Nanobody variants against an NlpC/P60 family protein

The target is an NlpC/P60 family protein from Dialister micraerophilus.

Target sequence: MIEYEDLLDIPYKHNGRDKNGIDCYGLVVEVFKRYGIKVPEYQAPYHDYKKINDLYMEDTNNGIWEKTHYTETAPPLAVAMRLGSSVVNHIGVYIGDNKIIHCTENFNVSVFDNTSPQYKRLIVGYYKLRGVQ

Starting nanobody, numbered sequentially along the chain: QVQLVEYGGGSVQAGGYLRLSCVASGSDFSLNVMGWYRQAPGKERELVASINLDRYTYYADSVKGRFTISRDNAKNTVYLQMNSLKPEDTAVYYCAAVKVDDYSTKYWGQGTQVTVSS

The predicted pose of the binder on its target:
């Protein structure tokens, strides 16, 4: 499992991509990079539901992300989530050992247990980068 | 709808300790991510520590090894144990809560003053 404790110091910043600030997809980019994997770059307006929802609705991703399960594919896995929404509006990363890391405006970068009932019901699916994992 | 009340602030000499508590009401506490923020005069409010439903914790670098956050779900209470206090820890400390199923809404306490004299 990769080292992640230094990521917990990074504040939330919309479209942030570095140690001065990071958003939910910026965290995906950084975590995948630590696994040696380069992911597509997206720019997202504040709460870009279309880009996040497009990951969930595979026809706009043109097969770049492939739905899988954390019991079948080794980390890292992108994790699509609904946070107070009827559509996918958030993304985190499964990093193994039942841990998901994500970044929210309210509490910055944090980790949760993907098997905890309260968190599990927010998860819509797990995705790997097709042809790389 | 969530109400938060902080306790345990006060004045202490450098090197001393304080324990803050925050009692929550008005929601299922077990569904709250809890945090402590602080705001010193002339500075922006900063996140000091947080604890989620699974008791995973975060600490700002400035307090790591000195502060410990914990929660007692039976008492609807989150604690901040502050050891080895320094004058730069002087601030108003605020309890905050976010419900895990409504991550867009943050609830705040009224704050409690912590003053550390040299």
């Amino acid at each position: 499992m990769i080292e992640y404790e230094d990521l917990l110091d990074i504040p939330y910043k919309h479209n942030g991509r570095d140690k001065n600030g990071i958003d939910c997809y910026g965290l995906v980019v950084e975590v995948f990079k630590r696994y040696g994997i380069k992911v597509p770059e997206y720019q997202a307006p504040y709460h870009d539901y279309k880009k996040i929802n497009d990951l969930y609705m595979e026809d706009t991703n043109n097969g770049i992300w492939e739905k899988t399960h954390y019991t079948e594919t080794a980390p890292p896995l992108a994790v699509a989530m609904r946070l107070g929404s009827s559509v996918v509006n958030h993304i985190g990363v499964y990093i193994g050992d039942n841990k998901i890391i994500h970044c929210t405006e309210n509490f910055n970068v944090s980790v949760f247990d993907n098997t905890s009932p309260q968190y599990k019901r927010l998860i819509v699916g797990y995705y790997k980068l097709r042809g790389v994992q | 709808q969530v109400q938060l009340v902080e306790y345990g602030g006060g004045s202490v000499q450098a090197g001393g300790y304080l324990r803050l508590s925050c009692v929550a009401s008005g929601s299922d506490f077990s569904l709250n991510v809890m945090g402590w923020y602080r705001q010193a005069p002339g500075k922006e409010r900063e996140l000091v520590a947080s604890i989620n439903l699974d008791r995973y914790t975060y600490y700002a670098d400035s307090v790591k090894g000195r502060f410990t956050i914990s929660r007692d779900n039976a008492k609807n209470t989150v604690y901040l144990q502050m050891n080895s206090l320094k004058p730069e820890d002087t601030a108003v400390y605020y309890c905050a809560a976010v419900k895990v199923d409504d991550y867009s809404t943050k609830y705040w306490g009224q704050g409690t003053q912590v003053t550390v004299s040299s």

Everything said here about structures and binding comes from computed predictions, not from measurements.

1. What does V to I at position 33, in the binder's CDR1, do? The calculation shows essentially no change, and the starting design remains the incumbent. Valine and isoleucine both rest against the target's F107. They share a hydrophobic, beta-branched shape, and the extra carbon seems to be accommodated without adding much.

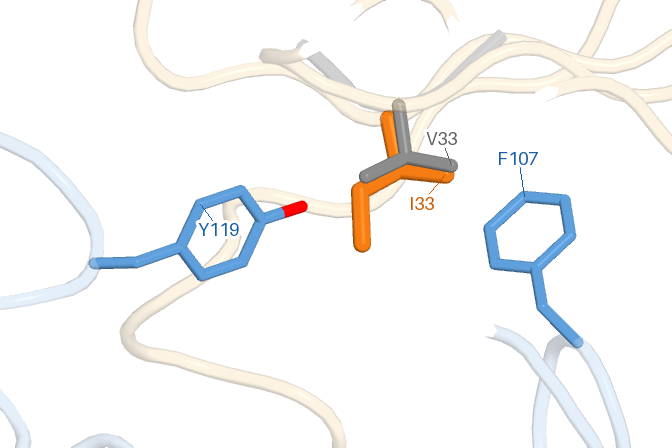
V to I at position 33 near target F107 and Y119, with the old side chain gray, the new one orange and target residues blue. Each close-up shows one of several predicted models, with close polar atoms joined by dashes; some don't hold up in repeat predictions, and the text doesn't count them.

2. How does V to L at position 98, in CDR3, fare? It is disfavored by the calculation, so valine stays. V98 lies against target N106 and F107, whereas the variant cannot be placed reliably. Leucine is longer and branches farther from the backbone, which may fit this space poorly.

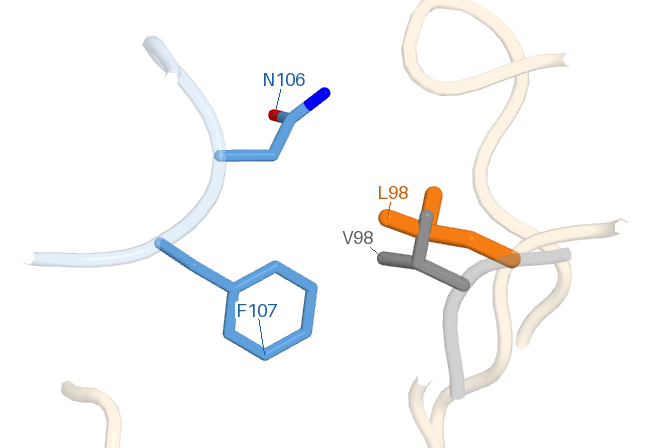
V to L at position 98, with target N106 and F107.

3. What follows from Y to K at position 58, in CDR2, together with V to T at position 100, in CDR3? The pair gives a predicted loss and is dropped. In the incumbent, Y58 touches target L8 and D9, and V100 touches target Y119. The variant has no dependable pose. Both substitutions put more polar groups at packing sites, but neither can be blamed individually.

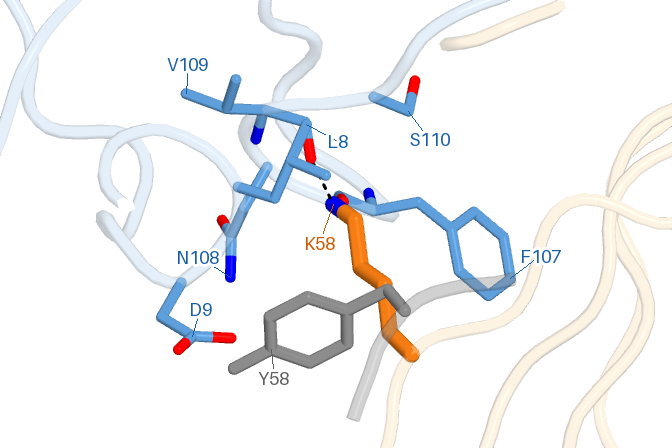
Y to K at position 58, with target L8, D9 and F107 through S110.

4. How does D to L at position 54, in CDR2, compare with the incumbent? It is computed to be unfavorable, and aspartate is retained. D54 hydrogen-bonds to target S116 and the backbone of D113, while lying against D113 and Y119. Leucine's side chain cannot make those bonds, which may be why its binding mode is uncertain.

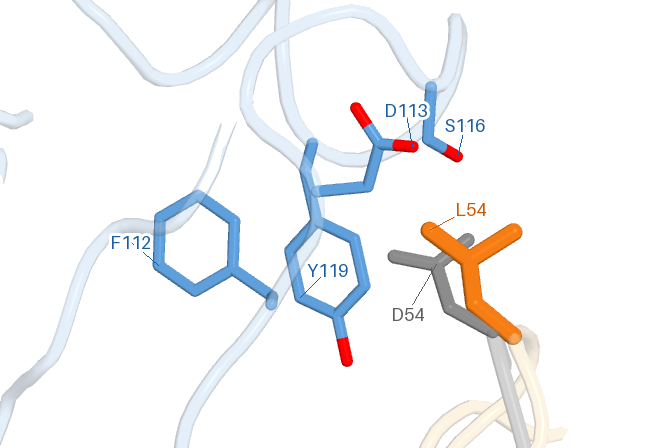
D to L at position 54, laid onto the incumbent's pose, with target F112, D113, S116 and Y119.

5. What happens when CDR1 takes both L to S at position 31 and V to P at position 33? The calculation disfavors the combination, and neither is kept. The original residues meet target Q118 and F107, respectively; the new ones cannot be located with confidence. Serine offers less packing surface and proline constrains the backbone, so either could be responsible.

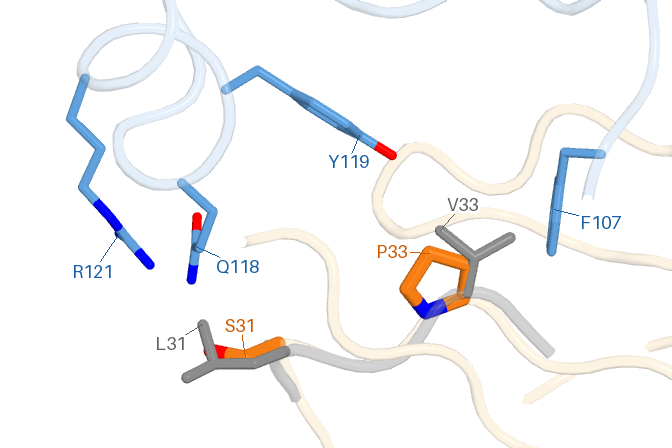
L to S at position 31 and V to P at position 33, with target F107, Q118, Y119 and R121.

6. What is the effect of Y to L at position 58? A predicted loss leaves the incumbent in place. Tyrosine covers target L8 and D9, and the leucine variant yields no trustworthy arrangement. Hydrophobic character alone appears insufficient here, perhaps because this patch suits a broad, flat ring.

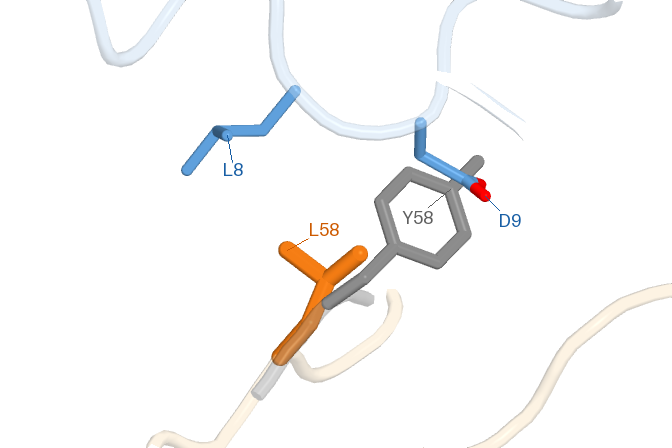
Y to L at position 58, with target L8 and D9.

7. How does the design respond to N to F at position 52, in CDR2? The substitution is computed to be unfavorable and is set aside. N52 forms a hydrogen bond to the backbone of target V111. Phenylalanine removes the bonding group and adds bulk, both plausible costs, although the modelled complex is too uncertain to confirm either.

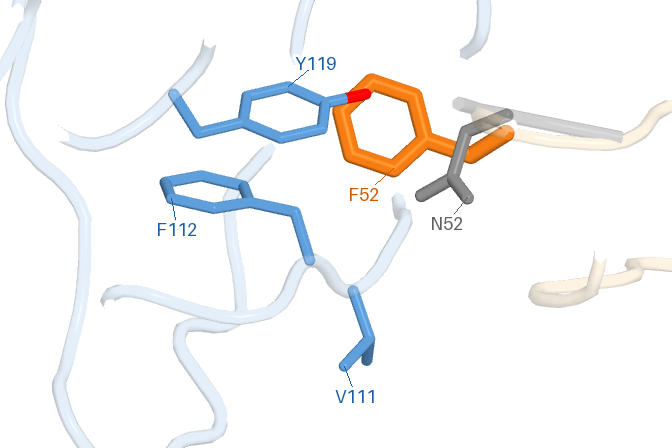
N to F at position 52, laid onto the incumbent's pose, with target V111, F112 and Y119.

8. What comes of L to R at position 31? It is disfavored by the calculation, so leucine remains. L31 leans on target Q118, while the arginine variant has no well-defined placement. A positive charge may be unwelcome in the vicinity of target R121, or leucine's compact packing may simply be missed.

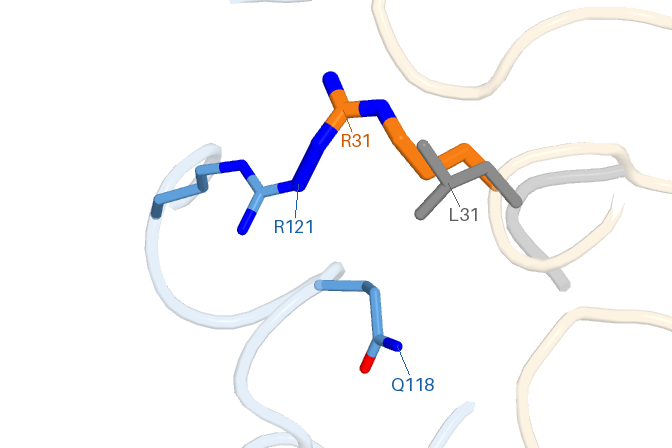
L to R at position 31, with target Q118 and R121.

9. What results from combining V to I at position 33 with Y to L at position 56, in CDR2? This is a predicted gain, and the variant becomes the incumbent. I33 still meets target F107. L56 keeps tyrosine's contacts with target V111 and F112 but gives up K99. Since I33 alone made no difference, the smaller aliphatic residue at 56 probably matters, alone or in concert with it. The framework's contacts also shift. Binder L47 moves from target F107 to D9, binder K64 gains a salt bridge to target E5, and binder Y37 loses its hydrogen bond to the target's N106 backbone. One like-charge pairing, binder D61 with target D9, disappears as another, binder D54 with target D113, appears.

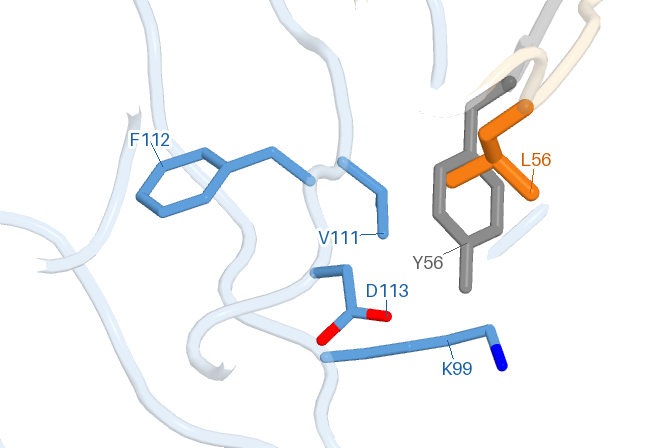
Y to L at position 56, with target K99, V111, F112 and D113.

10. Where does L to I at position 56 lead? It is favored by the calculation and is carried forward with I33. The side chain now lies against target F112 and D113 instead of V111 and F112, and binder K64 loses its salt bridge to target E5. As the two residues are isomers, the benefit probably comes from shape, with branching near the backbone suiting this stretch of target strand.

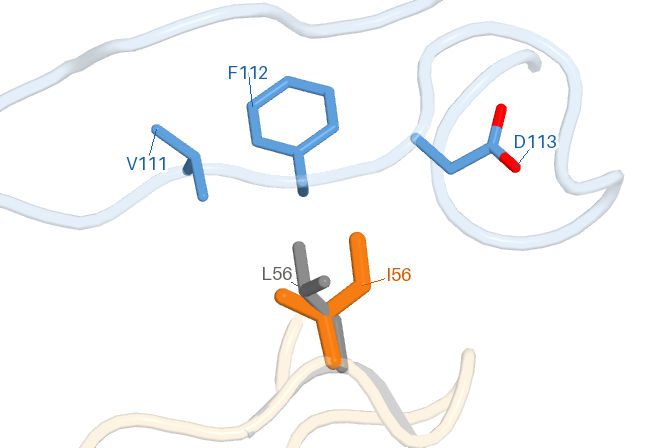
L to I at position 56, with target V111, F112 and D113.

11. What about Y to F at position 58? The predicted result is about even, so the incumbent keeps tyrosine. Phenylalanine touches the same target residues, L8 and D9. Taken with the loss for leucine, this suggests that the aromatic ring matters and the hydroxyl is dispensable.

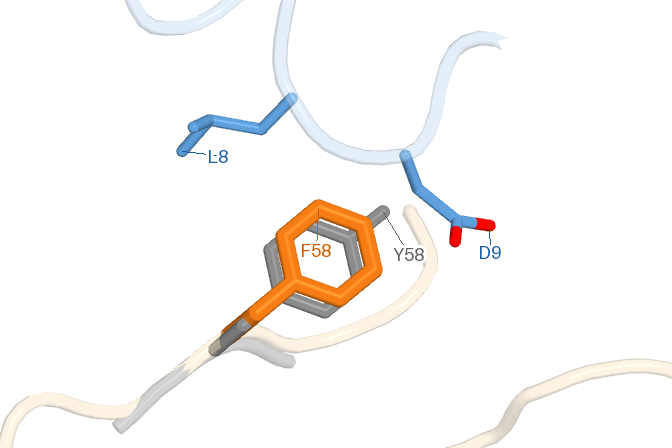
Y to F at position 58, with target L8 and D9.

12. How do N to R at position 52 and D to F at position 54 fare together? They bring a large predicted loss and are discarded. In this incumbent, N52 rests against target Y119, while D54 hydrogen-bonds to target S116 and sits near the like-charged D113. The variant cannot be positioned reliably. Crowding or the missing hydrogen bond may outweigh any relief of repulsion, but the two substitutions cannot be separated.

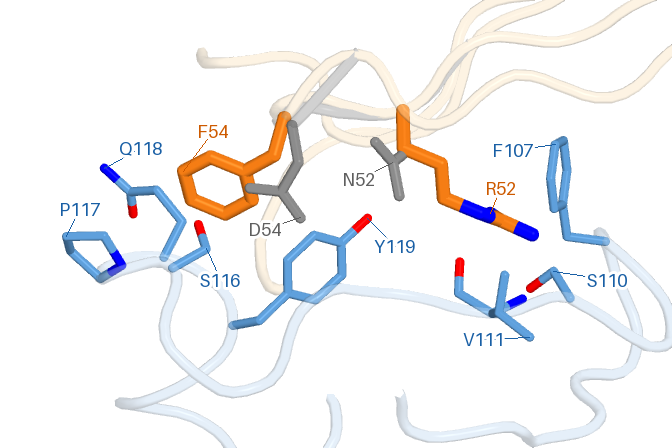
N to R at position 52 and D to F at position 54, laid onto the incumbent's pose, with target residues including V111, S116 and Y119.

13. What does K to L at position 106, in CDR3, do? The calculation strongly disfavors it, and lysine stays. The binder's K106 lies along the target's N106 and hydrogen-bonds to its backbone. No convincing pose emerges with leucine, whose shorter, nonpolar side chain presumably cannot take over that role.

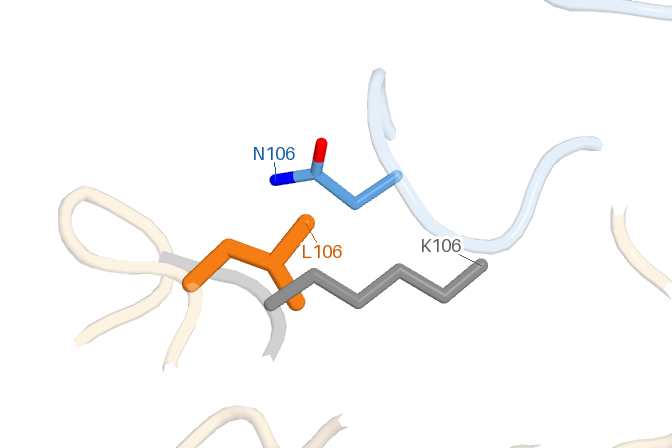
K to L at position 106, with target N106.

14. How does N to T at position 52 compare? It is computed to be highly unfavorable and is not adopted. Asparagine contacts target Y119, while the threonine variant's placement is unresolved, so the contacts do not explain the size of the loss. With both a small polar residue and a large aromatic one disfavored, asparagine's particular geometry may be important.

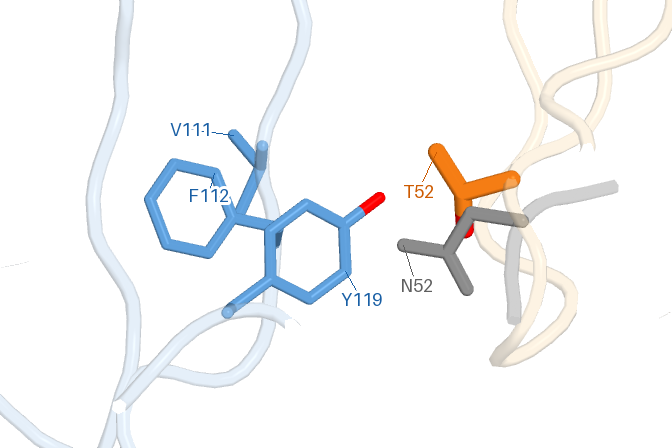
N to T at position 52, with target V111, F112 and Y119.

15. What follows from I to L at position 33 plus V to A at position 98? The predicted loss is large, and the incumbent stands. Binder I33 and V98 both touch target F107, and the variant lacks a credible pose. Reshaping one side chain while shortening the other may loosen the fit around that ring, though each one's share is unknown.

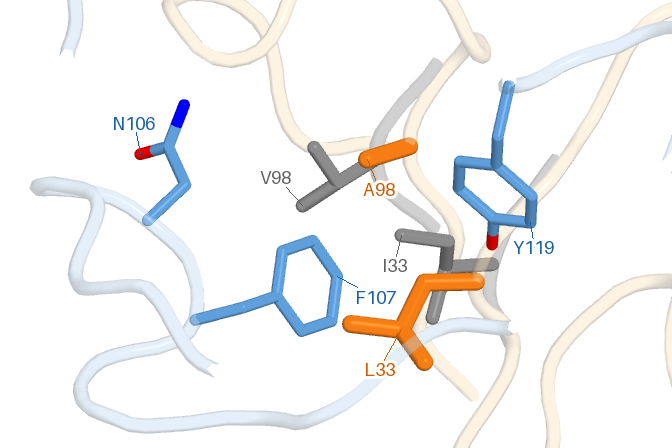
I to L at position 33 and V to A at position 98, with target N106, F107 and Y119.

16. What happens with V to F at position 100? A large predicted gain makes this the new incumbent. Valine reaches only target Y119, whereas phenylalanine spreads across Q118, Y119 and L122, in a helical part of the target. Binder D102 also comes to rest against target G84. The larger ring likely buries aromatic and aliphatic surface that valine leaves uncovered.

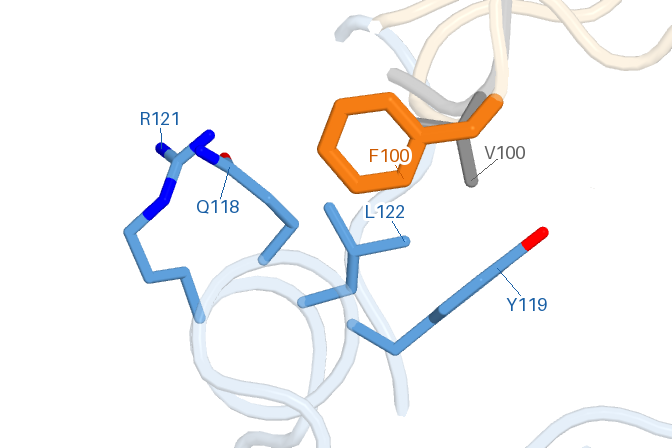
V to F at position 100, with target Q118, Y119, R121 and L122.

17. What is the effect of L to F at position 31 with L to I at position 53, in CDR2? The pair is strongly disfavored by the calculation, so both leucines remain. L31 meets target Q118, and L53 meets target Q118 and Y119. The variant's binding mode is uncertain. Added bulk or altered branching might disturb the patch they share with binder F100, but neither substitution is tested alone.

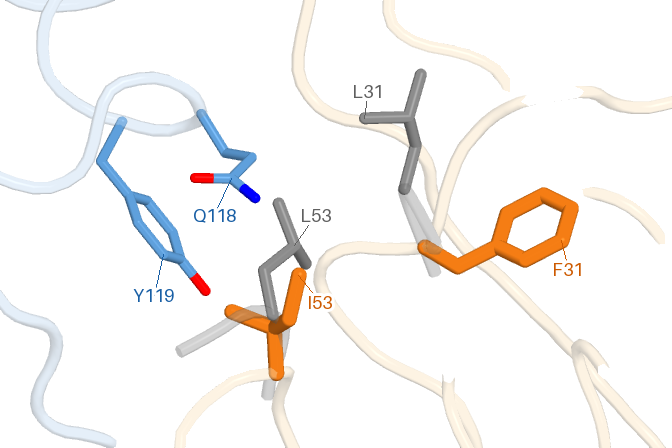
L to F at position 31 and L to I at position 53, with target Q118 and Y119.

18. How does the design respond to D to N at position 54 with F to V at position 100? The outcome is a large predicted loss, and neither is kept. N54 retains the hydrogen bond to target S116, adds one to the D113 backbone, and touches D113 and Y119. Binder N52 also regains its bond to the target's V111 backbone. However, V100 reaches only target Y119, and binder D101 and D102 lose hold of target L122 and G84, respectively. Given variant 16, removing the ring is the likely cause, and the added hydrogen bonds do not compensate. The effect of N54 alone is unknown.

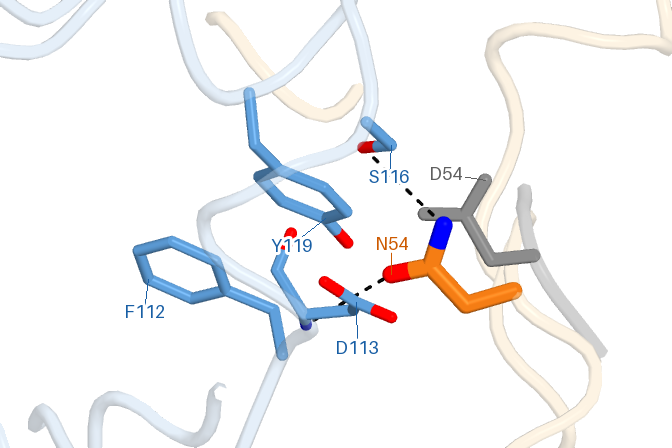
D to N at position 54, with target F112, D113, S116 and Y119.

The best design overall is variant 16, which carries V to I at position 33, Y to I at position 56 and V to F at position 100. It is strongly favored over the starting nanobody by the calculation, and its interface is predicted with confidence.

Final sequence: QVQLVEYGGGSVQAGGYLRLSCVASGSDFSLNIMGWYRQAPGKERELVASINLDRITYYADSVKGRFTISRDNAKNTVYLQMNSLKPEDTAVYYCAAVKFDDYSTKYWGQGTQVTVSS

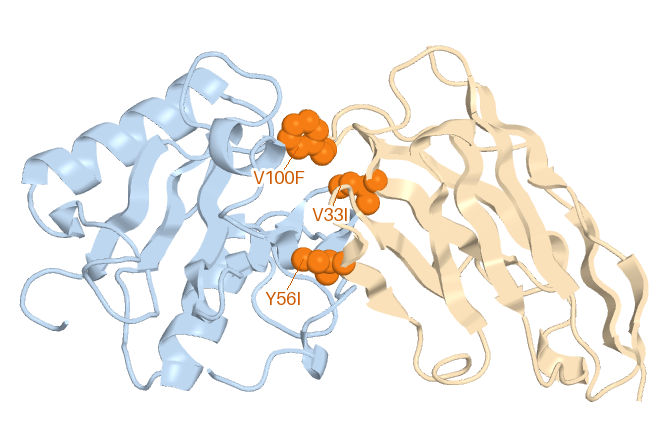
The final complex, with the target pale blue, the binder pale orange and side chains that differ from the start as orange spheres.

Against this target, the predictions favor well-fitted hydrophobic packing supported by a few polar contacts. The clearest preference is for phenylalanine at binder position 100, covering target Q118, Y119 and L122, with binder L31 and L53 on the same patch. They also favor isoleucine at 56 against target F112 and D113, valine or isoleucine at 33 against target F107, and an aromatic ring at 58 over target L8 and D9.

Among the polar positions, they favor a hydrogen-bonding residue such as aspartate at 54, facing target S116, and lysine at 106, reaching the backbone of target N106. Binder Y103 lies against target L83, H102, T104 and F107, although no variant tests it. Binder N52 and V98 appear worth keeping even though neither stands out as a contact in the final model.

The predictions argue against replacing the polar residues at 52, 54 or 106 with hydrophobic ones, putting arginine at 31, or giving up the rings at 58 and 100. Even seemingly mild substitutions, such as threonine at 52 or leucine at 98, are computed to be unfavorable.